Mutating a nanobody against a Rhodobacterales thioesterase

The target is a thioesterase from Rhodobacterales, possibly one domain of it: MGETEMTRESVIDRLLARVPYVRWLGVTVDRRGDELTAVLPFSDKLIGNPVLPALHGGVTAAFLETTAVLGLLWATLDGRHGLPDGDEGLPRLPKTIDFTVDYLRSGTARDAYARARVVRLGRRYASVQVEAWQDSRDRPFAQANGHFLMPQG

The starting nanobody, numbered sequentially rather than by an antibody scheme: ELQLVESGGGLVQAGGSLTVSCAASGFTSNIFAMGWSRQAPGKERELVAAIVNEKTTAYADTVKGRFTISRDNAKNTLYLQMNSLKPEDTAMYYCAALVLYTGGDDPKLSGYWGQGTQVTVSG

Structure prediction before any mutation:
């Protein structure tokens, strides 16, 4: 323990591996400088049956919410400070107060990408916006905003 | 094994309101998400609304502000309140559910759907 520090990358890897629906989704991250891009790799299971568009909506919503939490973790962790300690070497995570997703257009059978923008980060509350795109970040297929309770301690 | 049964469809005048519901029965523990889709004749099925866990809701842009999705976990029933209905809302409305199974080494999401309920908006 004394020689190992919790890093932003380590926390994100632990989150991606630990939460069952995130593991099922197959979400990965691509870090470039200070930007964190969540990637939802294409899989036939995510296209779904043509008669189940609402299930794809649930997958999209879950992807965007996951991206929001990843963005908050990215913004608050830097190895010298961050969120309070929690169970099993993970920090205590922000809790969703509300999160609203807008479906702007149908997604296609391709990888999806998302980024979070932390609009406000206070001691107790945070606001996050998320956009998801496939071909161009300028033409998102879904967007979201939400509010999170930051852990105290 | 989960079964979904929609109800509440019918004929309504433009500008009116209607609530459709979806009762879930059978194995209802671990329902991860529920939602509504719709399909008009000659068109592709489109996403209407979804609720994931208790706190994440999602809406198609075409229904935002007019439709409200809600879920009664005690009754395992999903609702879609539709206000300010328009003729273009005419469609078969389908309920869907995702169940997360965690009992093995790998989690599995399984999808379930109902047979739909018809909503017809006239005028």
């Amino acid at each position: 323990m004394g020689e190992t520090e919790m890093t932003r990358e380590s926390v994100i890897d632990r989150l991606l591996a630990r939460v069952p629906y995130v593991r099922w989704l197959g979400v990965t991250v691509d870090r470039r400088g200070d930007e964190l891009t969540a990637v939802l790799p294409f899989s036939d299971k995510l296209i779904g049956n043509p008669v189940l568009p609402a299930l794809h909506g649930g997958v999209t919503a879950a992807f965007l919410e996951t991206t929001a939490v990843l963005g908050l973790l990215w913004a608050t962790l830097d190895g010298r400070h961050g969120l309070p300690d929690g169970d099993e070497g993970l920090p205590r995570l922000p809790k969703t107060i509300d999160f609203t997703v807008d479906y702007l257009r149908s997604g296609t059978a391709r990888d999806a990408y998302a980024r979070a923008r932390v609009v406000r980060l206070g001691r107790r509350y945070a606001s996050v916006q998320v956009e998801a795109w496939q071909d161009s970040r300028d033409r998102p297929f879904a967007q979201a905003n939400g509010h999170f309770l930051m852990p105290q301690g | 094994e989960l079964q979904l049964v929609e109800s509440g469809g019918g004929l309504v005048q433009a500008g009116g309101s209607l609530t459709v519901s979806c009762a879930a029965s059978g194995f209802t523990s671990n329902i991860f998400a529920m939602g509504w889709s719709r399909q008009a004749p000659g068109k592709e099925r489109e996403l209407v609304a979804a609720i994931v866990n208790e706190k994440t809701t999602a809406y198609a842009d075409t229904v935002k502000g007019r439709f409200t999705i809600s879920r009664d976990n005690a009754k395992n029933t999903l609702y879609l309140q539709m206000n300010s209905l328009k003729p273009e809302d005419t469609a078969m409305y389908y309920c869907a559910a995702l169940v997360l199974y965690t009992g093995g080494d790998d989690p599995k999401l399984s999808g379930y759907w109902g047979q739909g309920t018809q909503v017809t908006v006239s005028g």

All structures and outcomes here are predictions, with no laboratory measurement of binding behind them.

1. What does K55H in the binder's CDR2 do? Predicted affinity is essentially unchanged, so the starting design remains the incumbent, the best design so far. Histidine keeps lysine's contact with target T96 and its backbone hydrogen bond to target F99. It adds a hydrogen bond to target E65, while binder A96 loses contact with target L55.

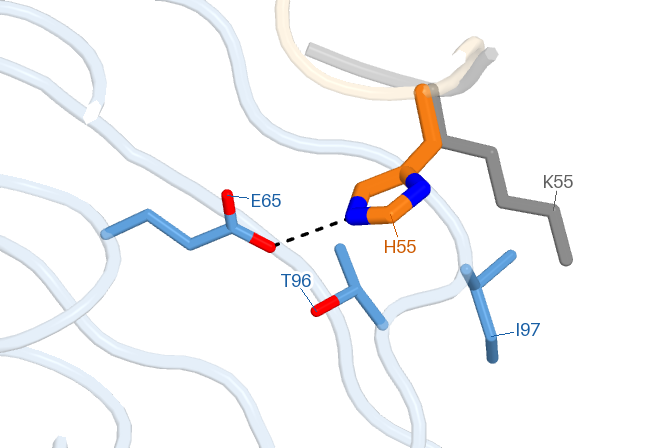
K55H beside target E65, T96 and I97, with the old side chain gray, the new one orange and target residues blue. Dashes in these pictures mark polar contacts in a single prediction; the description keeps to bonds found in a majority of the models.

2. How does L98G in CDR3 fare? It is a predicted loss and is dropped. Leucine rests against target L55, whereas the glycine variant cannot be placed reliably on the target. Removing the side chain probably costs hydrophobic contact and may loosen the loop.

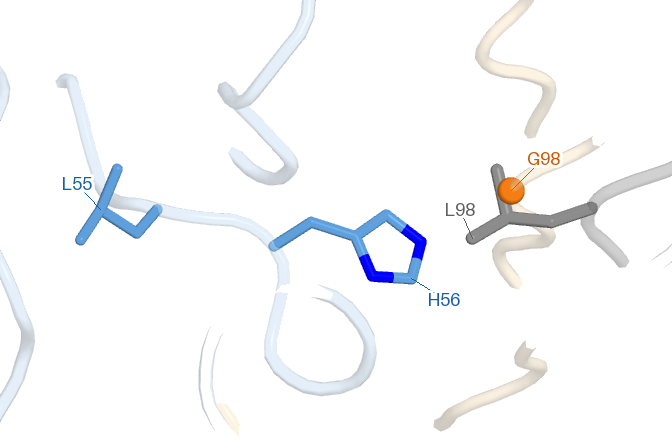
L98G with target L55 and H56.

3. What about L98N at the same position? This mutation is expected to reduce affinity, and leucine stays. The variant's binding geometry is uncertain, so its contacts cannot be read. Polar asparagine is plausibly a poor substitute for leucine beside the hydrocarbon side chain of target L55.

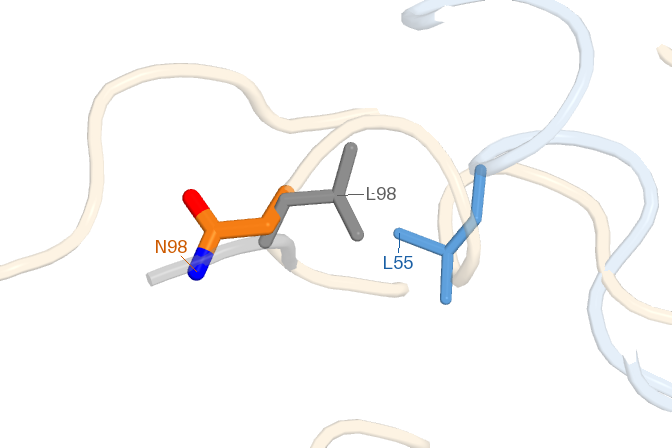
L98N near target L55, with the variant laid onto the earlier design's pose.

4. What follows from T57K in CDR2? The modelled interface improves, and this variant becomes the incumbent. Both threonine and lysine form backbone hydrogen bonds with F99 and V101 on a target strand. Elsewhere, binder K55 gains contact with target I97, and binder D106 loses its salt bridge to target R23. These shifts do not clearly explain the gain.

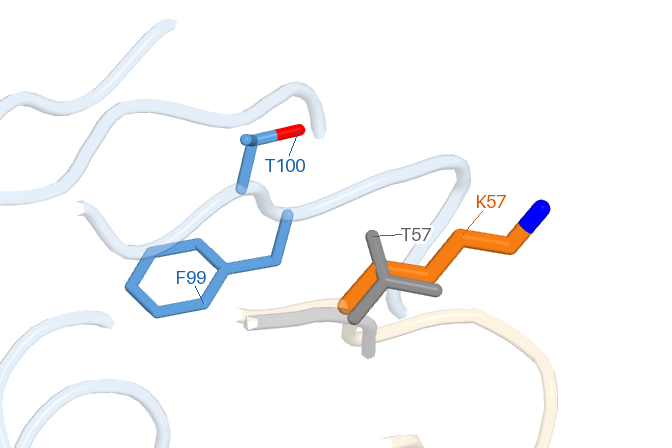
T57K alongside target F99 and T100.

5. Does L109M in CDR3 make a difference? It brings a predicted gain and joins T57K in the incumbent. Leucine and methionine both lie against target W24. The more flexible, sulfur-containing methionine may settle better against that aromatic ring, though the unchanged contacts leave the cause open.

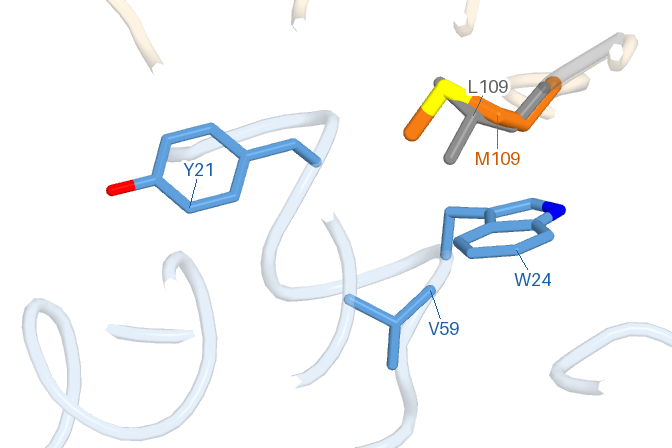
L109M with target Y21, W24 and V59.

6. How does the incumbent respond to L98V? The modelled interface deteriorates sharply, and the mutation is discarded. In this incumbent, leucine touches target H56; valine holds no consistent contact, although binder V52 gains one with target G58. Valine is hydrophobic but shorter and branched nearer the backbone. Together with glycine and asparagine, it suggests that leucine's reach and shape matter here.

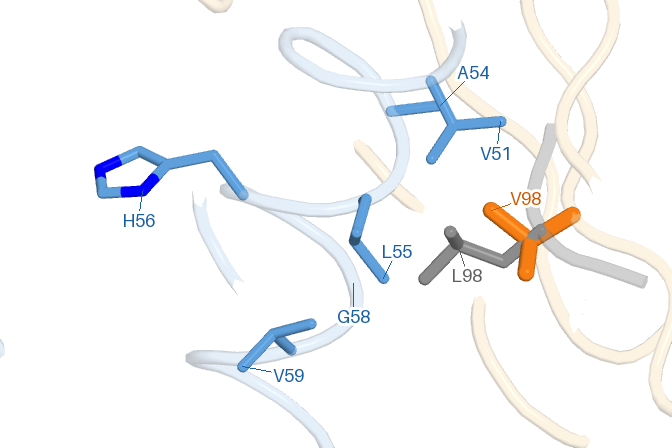
L98V among target V51, A54, L55, H56, G58 and V59.

7. What happens with L100W in CDR3? The result is a large predicted loss, so the incumbent stands. Tryptophan retains leucine's contacts with target P20 and Y21 and also reaches target W24, while binder T102 loses contact with target P20. The bulky ring may disturb how the loop sits against this helix, despite touching more of it.

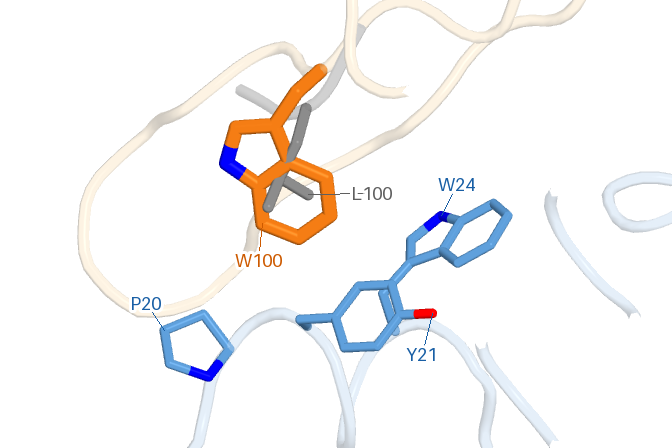
L100W beside target P20, Y21 and W24.

8. Where does A50M in CDR2 lead? Predicted binding stays about level, and alanine is retained. It only grazes target G57, G58 and Y103, whereas methionine leans on target A54. Binder V52 gains contact with target A61 and A62, and binder N53 hydrogen bonds to target E65, but binder K55 loses target I97. The rearrangement brings no evident net benefit.

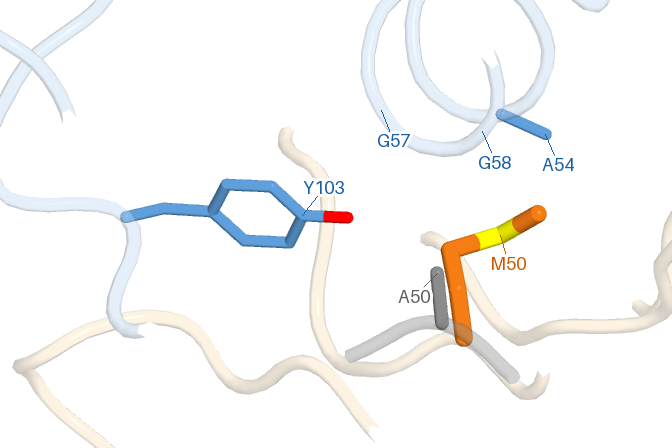
A50M with target A54, G57, G58 and Y103.

9. What is the effect of M109W? Affinity is expected to fall, so methionine stays. Tryptophan keeps the contact with target W24 and extends to target K45, I47, G48 and N49. Among other shifts, binder L100 trades target P20 and Y21 for W24, and binder P107 loses target R23. Accommodating the ring may pull CDR3 out of its seat on the helix.

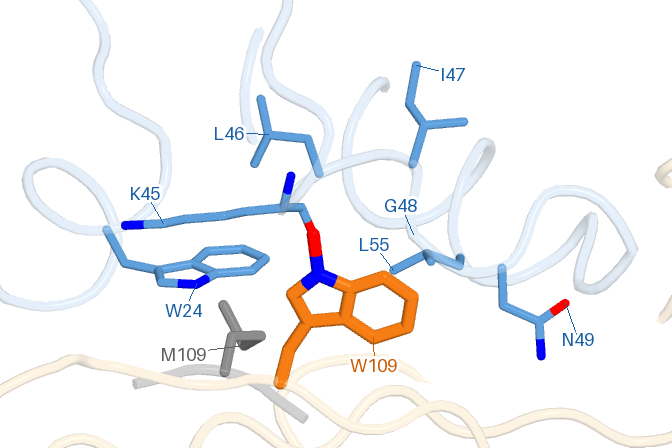
M109W with target W24, K45 through N49, and L55.

10. How does A58Q in CDR2 compare with the incumbent? It is expected to reduce affinity greatly and is set aside. Alanine nestles against target V101 and Y103, while the glutamine variant has no dependable placement. Binder residues 57 and 59 both bond to the target's backbone, so a longer, polar side chain between them may obstruct that close pairing.

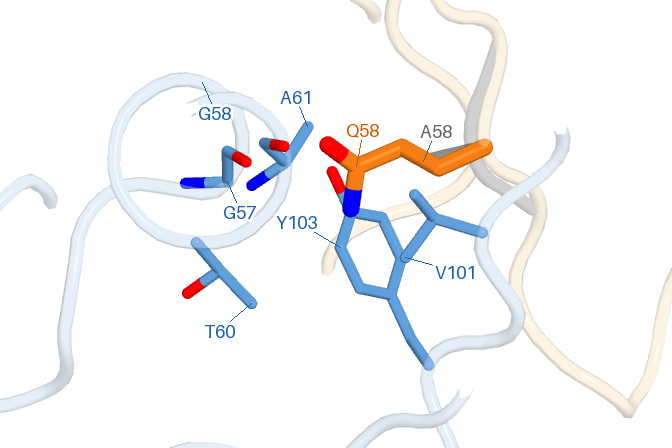
A58Q near target G57, G58, T60, A61, V101 and Y103, with the variant laid onto the earlier design's pose.

11. What comes of N53R in CDR2? It is expected to enhance affinity and is carried forward with T57K+L109M. Asparagine only brushes target E65, but arginine forms a salt bridge with it and lies against target Y21. Its length and positive charge probably suit this acidic and aromatic patch. Binder V52 also gains contact with target G58 and A62, while binder K55 loses target I97.

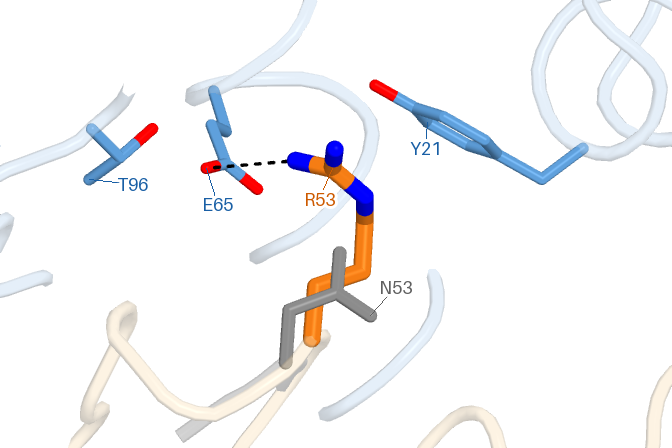
N53R beside target Y21, E65 and T96.

12. What does F32Y in CDR1 change? The predicted loss is large, and phenylalanine is kept. Both rings contact target Y21 and A62, so the contacts alone do not account for the result. One possibility is that tyrosine's hydroxyl is crowded, or buried without a hydrogen-bonding partner.

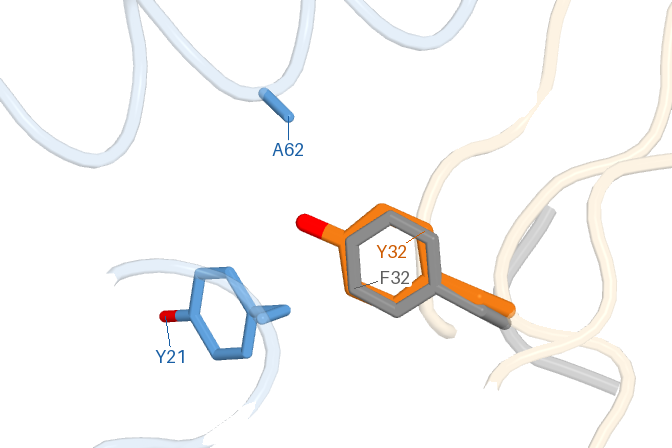
F32Y with target Y21 and A62.

13. How does D106E in CDR3 turn out? The modelled interface holds steady, and the incumbent is unchanged. Aspartate's salt bridge to target R23 is present again in this incumbent, and glutamate makes the same pairing. The site appears to accept either length of acidic side chain.

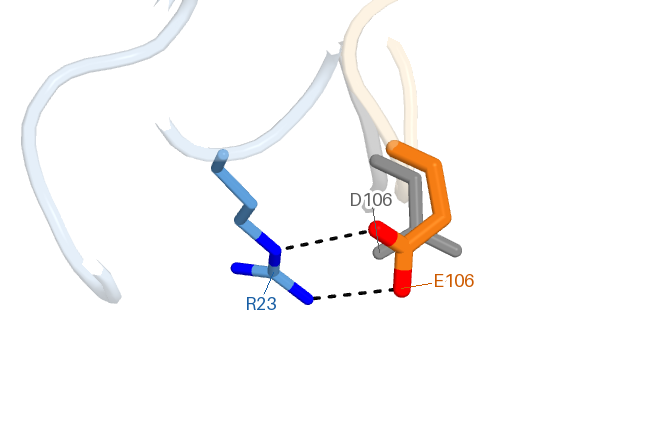
D106E next to target R23.

14. What results from M109K? Expected affinity is much the same, so methionine remains. Lysine gives up the contact with target W24 and finds no lasting partner. Among the accompanying shifts, binder F32 exchanges target A62 for W24, binder R53 hydrogen bonds to target Y21, and binder T102 loses target P20. The new contacts may compensate, suggesting that position 109 need not touch the target itself.

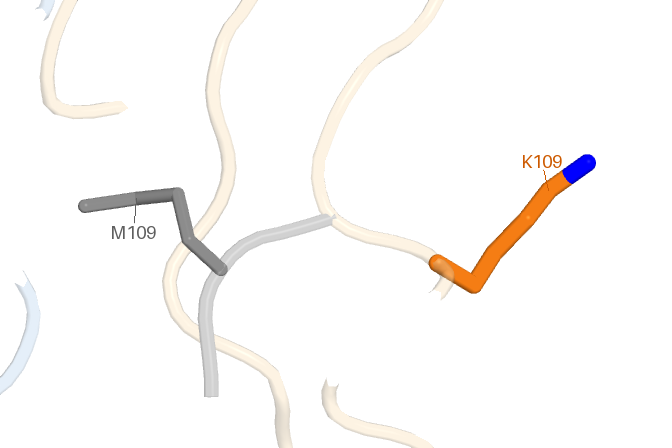
M109K, with the old binder laid onto the new pose and no target residue near enough to draw.

15. Does G111Y in CDR3 alter the picture? There is no clear predicted gain or loss, and it is not adopted. Glycine scarcely reaches target L55, whereas tyrosine contacts target G48 and H56 and hydrogen bonds to the backbone of target K45. There seems to be room for a ring, but its added contacts bring no computed advantage.

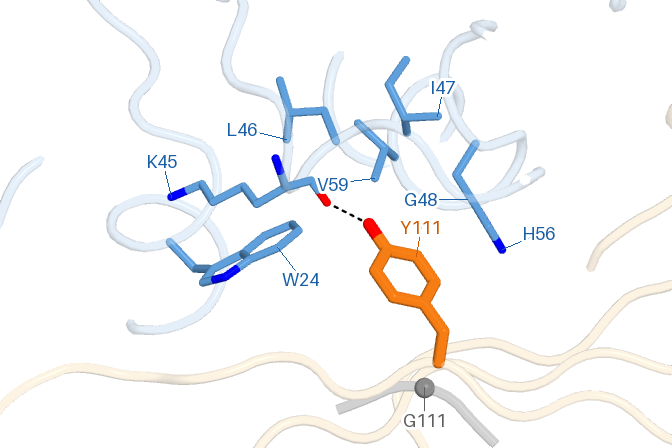
G111Y among target W24, K45 through G48, H56 and V59.

16. What does P107L do in CDR3? The modelled interface deteriorates, so proline stays. Leucine touches the same target residues, P20, R23 and W24, but neighbouring binder D106 loses its salt bridge to target R23. Proline's constrained backbone may hold the loop in a shape that suits this helix.

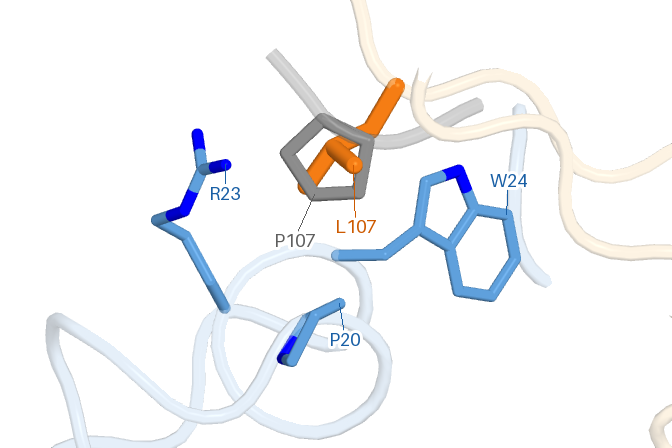
P107L beside target P20, R23 and W24.

17. And how does P107Y fare? It too is a predicted loss and is not kept. Tyrosine contacts target P20 and R23 but no longer W24, and binder D106 again loses its salt bridge. Since T57K brings a predicted gain despite losing that bridge, altered loop shape may explain both proline replacements better than the bridge alone.

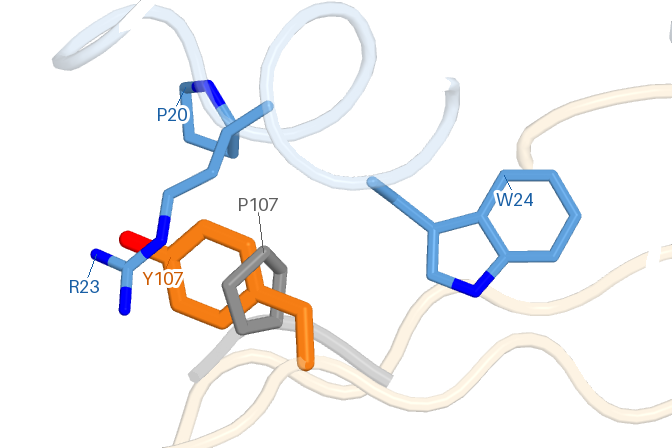
P107Y beside target P20, R23 and W24.

The best design overall carries N53R+T57K+L109M, with a confidently modelled interface and a large predicted gain over the start: ELQLVESGGGLVQAGGSLTVSCAASGFTSNIFAMGWSRQAPGKERELVAAIVREKTKAYADTVKGRFTISRDNAKNTLYLQMNSLKPEDTAMYYCAALVLYTGGDDPKMSGYWGQGTQVTVSG

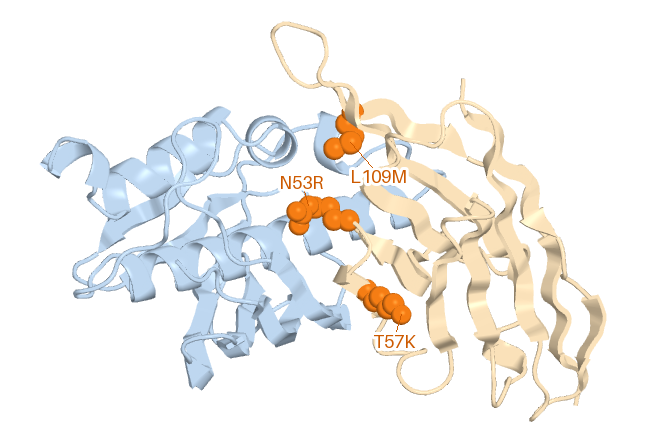
The final complex, with the target pale blue, the binder pale orange and the side chains of N53R+T57K+L109M as orange spheres.

The predictions favor a binder that pairs its backbone with the target strand at F99, V101 and Y103, using binder positions 55, 57, 59 and 61. Along that stretch, they prefer lysine to threonine at 57 and a small alanine to glutamine at 58. They also favor a long, positive arginine at binder position 53, reaching target E65 and Y21. The binder's framework adds contacts through R45, L47, K64 and W113, though no trial tests them.

Against the target's helices, the predictions favor closely fitting nonpolar side chains on the binder: phenylalanine at 32, leucine at 98 and 100, and proline at 107. Either acidic residue serves at 106, opposite target R23. Methionine is preferred to leucine at 109, although lysine does about as well as methionine. The changes to avoid, on these predictions, are shortening the side chain at 98, adding a hydroxyl at 32, putting glutamine at 58 or tryptophan at 100 or 109, and exchanging proline 107 for a bulkier residue. Extra contacts alone are no assurance of stronger predicted binding.